How does a binder grip a surface where greasy and polar groups lie side by side? At this site on an HPr family phosphocarrier protein from Blautia, helices displayed valine, isoleucine and leucine among hydroxyls and charges. Covering hydrocarbon is generally rewarding, but a polar group stripped of its water needs a new partner.

The target sequence was: MILEVMLNSEKDAVDFVSKITTFPEHVDLSYGHYSVDAKSILGVLGIGVGKKVRLSVYSDDTKTLEESIRGYIAS

The starting binder, a nanobody numbered sequentially along its chain, was: QVQLQESGGGLVQAGGSLRLSCVASGRSISTNTMVWFRQAPGKERKFVAAIEGGGTMYAESVKGRFTISRDNAKNTVHLQMNSLKPEDTAVYYCHSLDKRRGAQYWGKGTQVTVSS

The predicted pose of the binder on its target:
Amino acid sequence: MILEVMLNSEKDAVDFVSKITTFPEHVDLSYGHYSVDAKSILGVLGIGVGKKVRLSVYSDDTKTLEESIRGYIAS
Amino acid sequence: QVQLQESGGGLVQAGGSLRLSCVASGRSISTNTMVWFRQAPGKERKFVAAIEGGGTMYAESVKGRFTISRDNAKNTVHLQMNSLKPEDTAVYYCHSLDKRRGAQYWGKGTQVTVSS
């Protein structure tokens, strides 16, 4: 599952990571050719904020995760 | 539950130094991600520095001047602030992320004022 997300501030990045870390799935955040563990605040801040980034969720069932981060999902 | 208490703020002249402390109580923060944020009057809260495991990261505006560190024996995180500038004036907040529990905690903040 690939989603587009947007984190508008570093505070949003911290909140996003706090939600993602509650799920057992492997989750990556990527921008261009760079990919980081979405459960690492250092990784997520390294990607940066204020731009659309890709979230890769390695699971067949992502509904609960999507609901938890819905405020960050870009359409 | 984790309670965070910042200290070490105050008034300092430009070029001076301050050392902030964030003492946690209730639960160990040794495995938590610890972050310093700051908020200038009328502005949004902005990232300053983070420590996660053995790694650190700094906002570009503070690199080379500020150092984040952790003392697990005292359940404390520090922010050493050197070569302070008036634009560093803000309330500094400590934040703790417990990744295993998905819980986050904020301190009440400590005021830092840098006069020219």

Every structure and outcome here was computed rather than measured, with effects on binding inferred from how well the predicted interfaces were rated. A script chose the substitutions, and each step was made on, and compared with, the best design so far, the incumbent.

The first step was Met57Leu in the binder's CDR2, and the modelled interface improved. Methionine had lain against the target's Leu42, Leu45 and Gly46, whereas leucine reached only the leucines. A shorter, less flexible side chain may have fitted this hydrophobic patch more economically. Leu57 was carried forward.

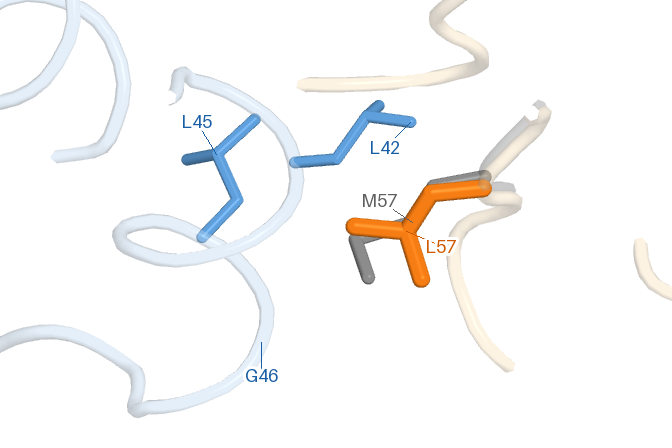
Met57Leu beside the target's Leu42, Leu45 and Gly46, with the old side chain gray, the new one orange and target residues blue. In every panel, a dashed line is a polar contact in that particular model; the text follows the consensus of the predictions, so the two can differ.

Arg101Tyr, in CDR3, was expected to give a stronger binder and joined the incumbent. Both arginine and tyrosine merely grazed the target's Thr22, so the contacts did not explain the gain.

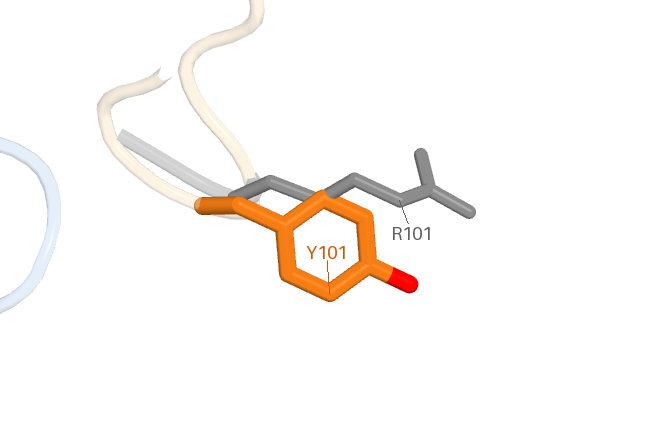
Arg101Tyr, with no target residue near enough to be drawn.

With Gln104Met, also in CDR3, the modelled interface deteriorated sharply. In the incumbent, glutamine hydrogen-bonded to the target's Asp15 and Ser18 and rested against the serine. The variant could not be placed reliably. Methionine is similar in size but lacks the amide, suggesting that filling the space was not enough. Gln104 stayed.

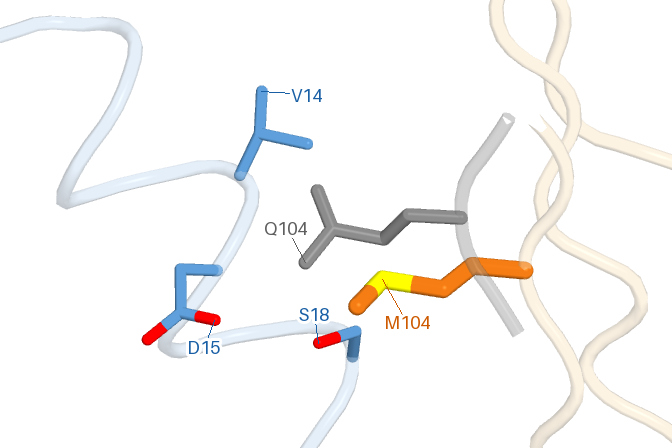
Gln104Met with the target's Val14, Asp15 and Ser18.

Leu97Ile, in the same loop, was strongly disfavored by the calculation. Leucine had nestled against the target's Val17, Ser18 and Ile41, while its isomer yielded no trustworthy complex. Isoleucine is comparably hydrophobic but branches nearer the backbone, so shape probably mattered. Leucine was retained.

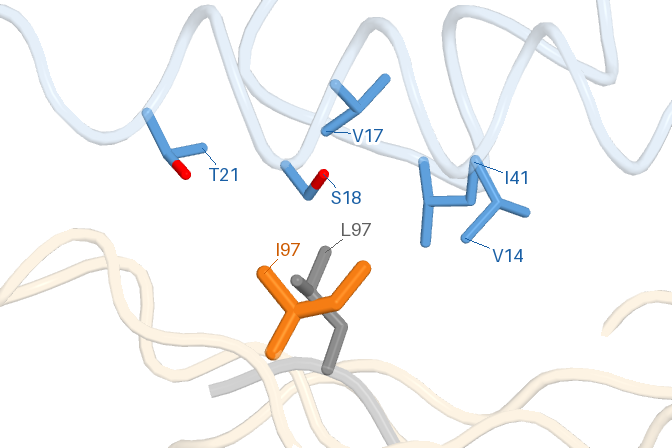
Leu97Ile with the target's Val14, Val17, Ser18, Thr21 and Ile41.

Next came Val35Trp in CDR1, expected to be a far weaker binder. Valine had only brushed the target's Ile41, and with tryptophan the binding geometry became uncertain. The gap was presumably too small for an indole ring, and the incumbent stood.

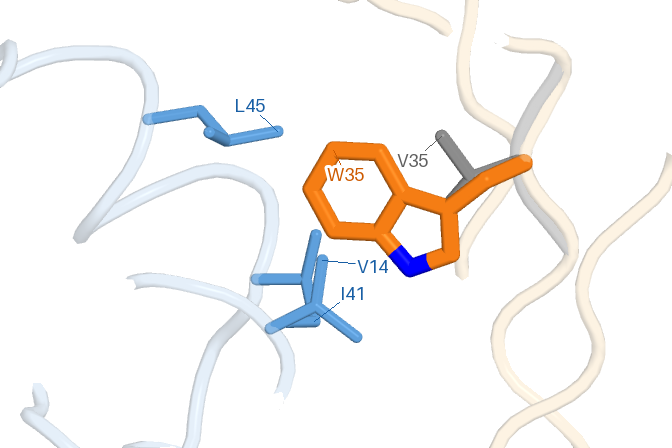
Val35Trp laid onto the earlier design's pose, with the target's Val14, Ile41 and Leu45.

The calculation heavily disfavored Leu97Gln. Leucine's packing against the target's Val17, Ser18 and Ile41 gave way to no dependable arrangement. An amide would probably pay to shed its water in such largely nonpolar surroundings, and it also lacks leucine's shape. The substitution was dropped.

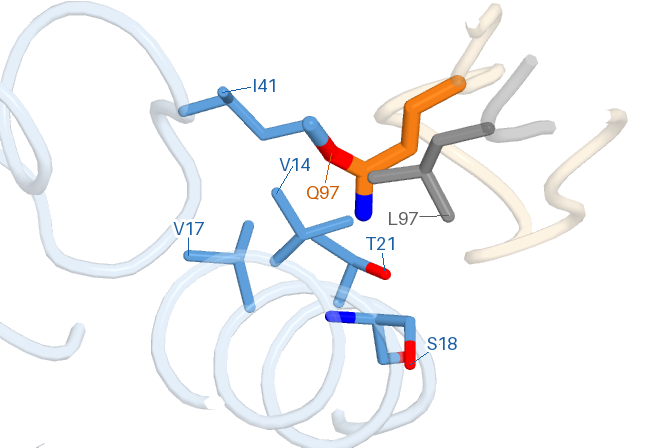
Leu97Gln with the target's Val14, Val17, Ser18, Thr21 and Ile41.

Lys99Met, in CDR3, made the modelled interface deteriorate. Lysine had packed against the target's Thr21, hydrogen-bonded to it through its own backbone, and sent its side chain to the backbone of the target's Lys39. Methionine preserved only the main-chain bond to Thr21. Its thioether cannot stand in for lysine's hydrogen-bond donor, a plausible reason for the loss. Lysine remained.

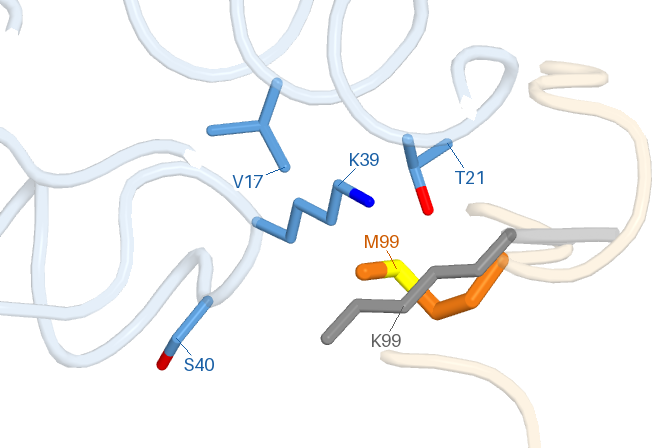
Lys99Met with the target's Val17, Thr21, Lys39 and Ser40.

Lys99Arg was expected to be a weaker binder too. Arginine kept the main-chain bond to the target's Thr21 but lost the packing there and the link to Lys39. Positive charge alone apparently did not suffice, perhaps because the longer side chain put its donors out of position. The incumbent was unchanged.

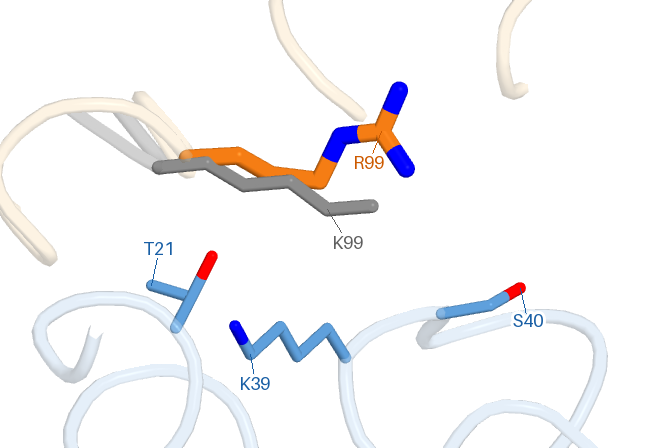
Lys99Arg with the target's Thr21, Lys39 and Ser40.

After Leu97Arg, the modelled interface deteriorated severely. No credible pose replaced leucine's fit against the target's Val17, Ser18 and Ile41, so Leu97 was kept. Burying a long, charged group there would be costly, and together with isoleucine and glutamine, this suggested a site selective for both shape and hydrophobicity.

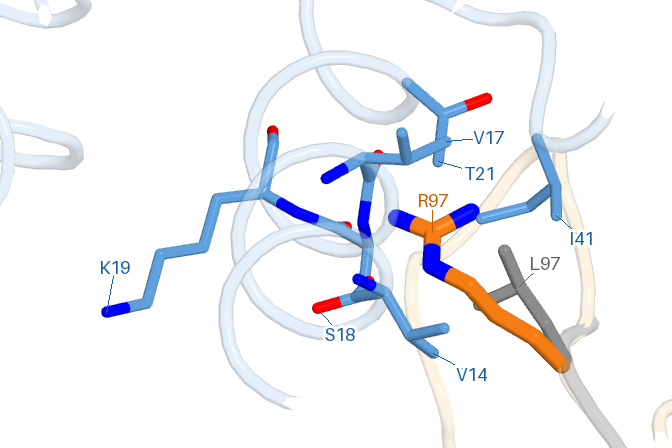
Leu97Arg laid onto the earlier design's pose, with the target's Val14, Val17, Ser18, Lys19, Thr21 and Ile41.

Gln104Asp was expected to bind far more weakly and was set aside. Glutamine's hydrogen bonds to the target's Asp15 and Ser18 had no counterpart, since the variant could not be docked with confidence. Aspartate is shorter and would bring negative charge toward Asp15. Like methionine, it has no side-chain donor, the likely common cause.

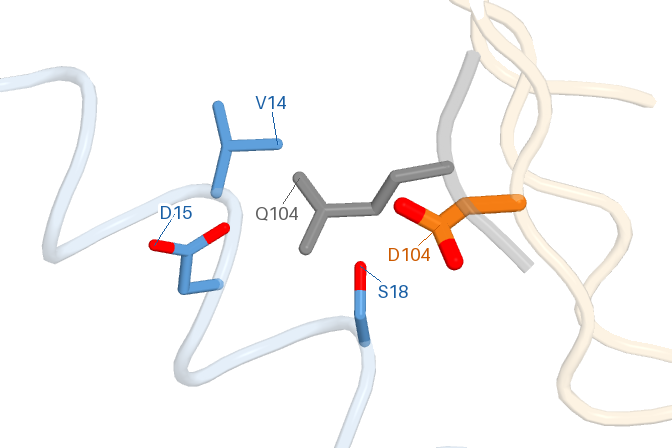
Gln104Asp with the target's Val14, Asp15 and Ser18.

Glu52Leu, in CDR2, was strongly disfavored. Glutamate had hydrogen-bonded to the target's Ser40 and the backbone of Ile41 while lying against Ser40 and Leu42. With leucine, the prediction settled on no reliable complex. Despite the greasy neighbors, the hydroxyl and backbone amide seemed to need an acceptor, and Glu52 stayed.

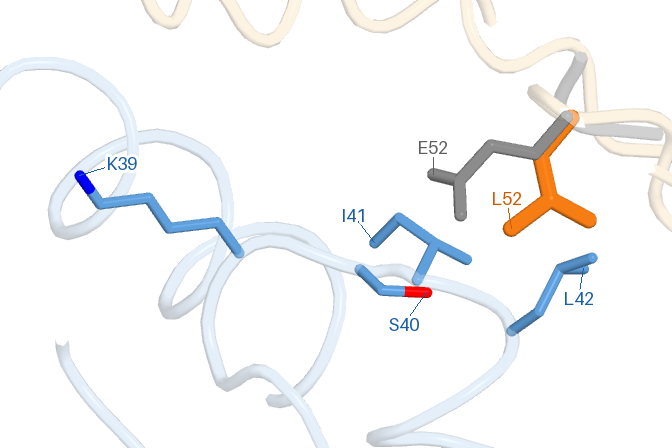
Glu52Leu laid onto the earlier design's pose, with the target's Lys39, Ser40, Ile41 and Leu42.

For Glu52Gly, the calculation again pointed to a much weaker binder. Removing the side chain took away the means of bonding to the target's Ser40 and Ile41 and of covering Leu42, and the pose was left in doubt. Crowding by leucine was thus unlikely to be the whole story, since both variants lacked the carboxylate. Glutamate was retained.

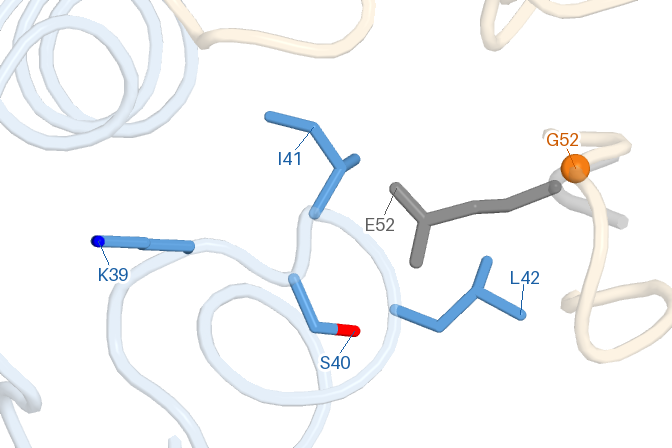
Glu52Gly laid onto the earlier design's pose, with the target's Lys39, Ser40, Ile41 and Leu42.

Thr33Ser, in CDR1, was favored by the calculation and became the incumbent. Serine packed against the target's Ile41, as threonine had. Elsewhere, the binder's Glu52 gained packing against Ile41, and the backbone of its framework residue Phe47 formed a hydrogen bond to the target's Glu10. Losing a methyl group may have let the surfaces settle together.

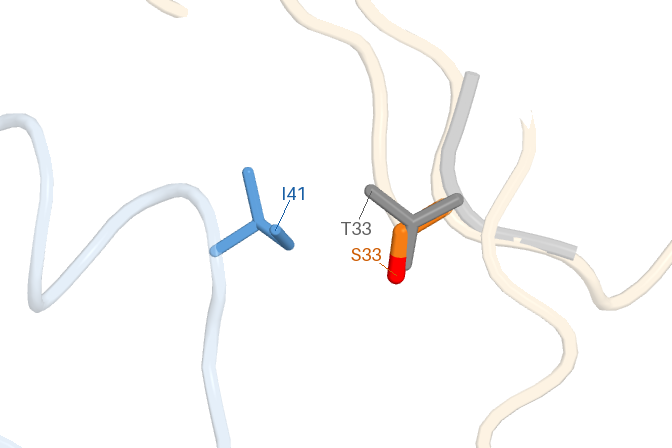
Thr33Ser with the target's Ile41.

Ala50Pro, in CDR2, left the modelled interface about the same. Alanine had skimmed the target's Ile41, Leu42 and Leu45, and proline pressed more fully against the leucines. The binder's Lys46 also met the target's Glu10, but its Glu52 lost packing against Ile41 and its Trp106 against Lys11. Gains and losses seemed to cancel, and alanine remained.

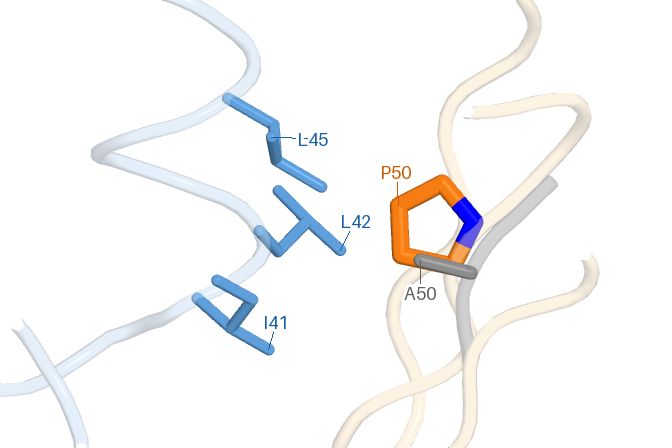
Ala50Pro with the target's Ile41, Leu42 and Leu45.

Ala50Val was expected to weaken binding and was discarded. Valine packed against the target's Leu42, which alanine had scarcely reached, and the binder's Val35 gained contact with Ile41. However, the binder's Glu52 lost its packing against Ile41, and Leu57 its packing against Leu42. Unlike proline's compact ring, the branched side chain may have pushed Leu57 off its partner.

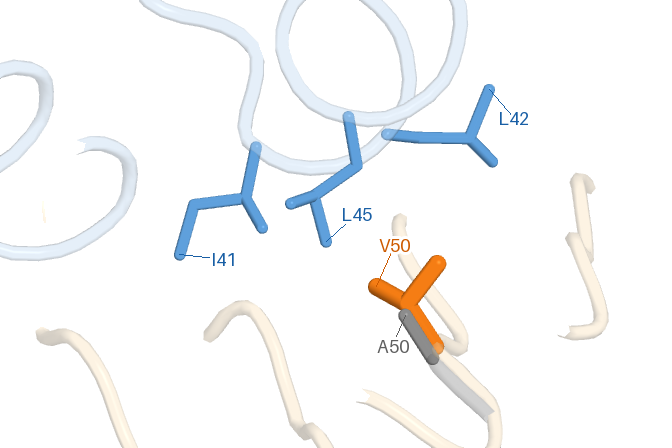
Ala50Val with the target's Ile41, Leu42 and Leu45.

The calculation was essentially indifferent to Ser33Asp. Aspartate rested against the target's Ile41 as serine had. The binder's Glu52 added a hydrogen bond to the backbone of the target's Leu42, while Leu97 lost contact with Ile41, apparently an even trade. Serine was kept, though aspartate's showing hinted that avoiding threonine's branch mattered more than having a hydroxyl.

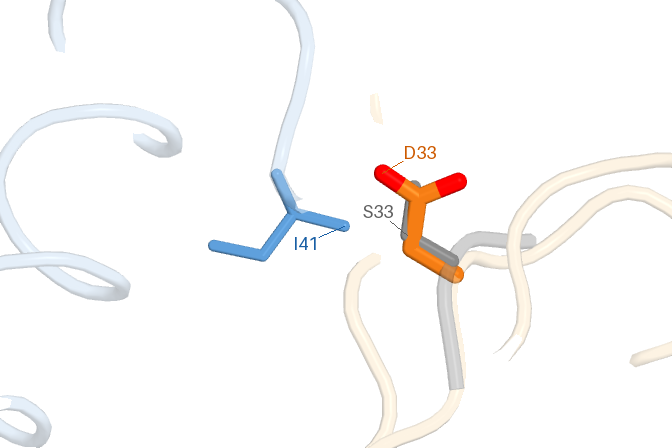
Ser33Asp with the target's Ile41.

Lys99His was expected to bind about as well as the incumbent, which stood. Histidine preserved the main-chain bond to the target's Thr21 and the bond to the Lys39 backbone, and exchanged packing against Thr21 for a side-chain hydrogen bond. Methionine and arginine had both lost the Lys39 link, so a well-placed donor seemed more important than charge.

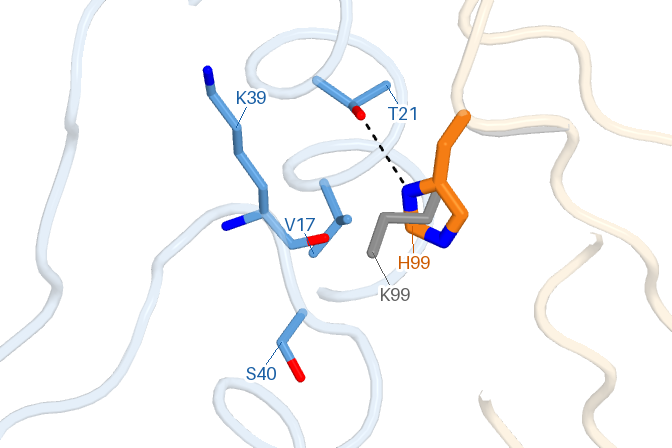
Lys99His with the target's Val17, Thr21, Lys39 and Ser40.

The best design overall carried Thr33Ser/Met57Leu/Arg101Tyr. It had a confidently predicted interface and was expected to be a much stronger binder than the start.

Its sequence was: QVQLQESGGGLVQAGGSLRLSCVASGRSISTNSMVWFRQAPGKERKFVAAIEGGGTLYAESVKGRFTISRDNAKNTVHLQMNSLKPEDTAVYYCHSLDKRYGAQYWGKGTQVTVSS

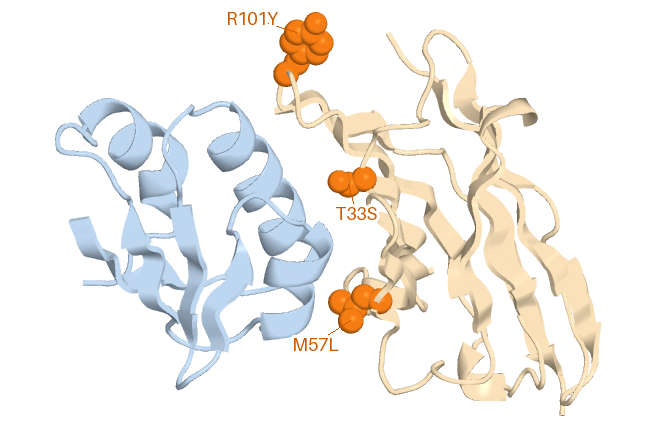
The whole final complex, with the target pale blue, the binder pale orange and the side chains that differ from the start as orange spheres.

What did this target want? The predictions favored close-fitting hydrophobic contacts flanked by precisely placed hydrogen bonds. The most sensitive binder positions were Leu97, with the right shape for the target's Val17, Ser18 and Ile41; Glu52, an acceptor for Ser40 and the Ile41 backbone; and Gln104, an amide for Asp15 and Ser18. Position 99 did best with lysine or histidine reaching the target's Lys39 backbone. The binder's Phe37, Phe47, His95 and Trp106 covered the target's Glu10, Lys11, Val14 and Leu45 between them, but were never varied.

Around this core, the calculation preferred leucine at binder position 57 against the target's Leu42 and Leu45, serine or aspartate at 33, alanine or proline at 50, and, for unclear reasons, tyrosine at 101. It argued against a bulky ring at 35, branching near the backbone at 33, 50 or 97, polar or charged groups at 97, and giving up the side-chain hydrogen bonds at 52, 99 or 104.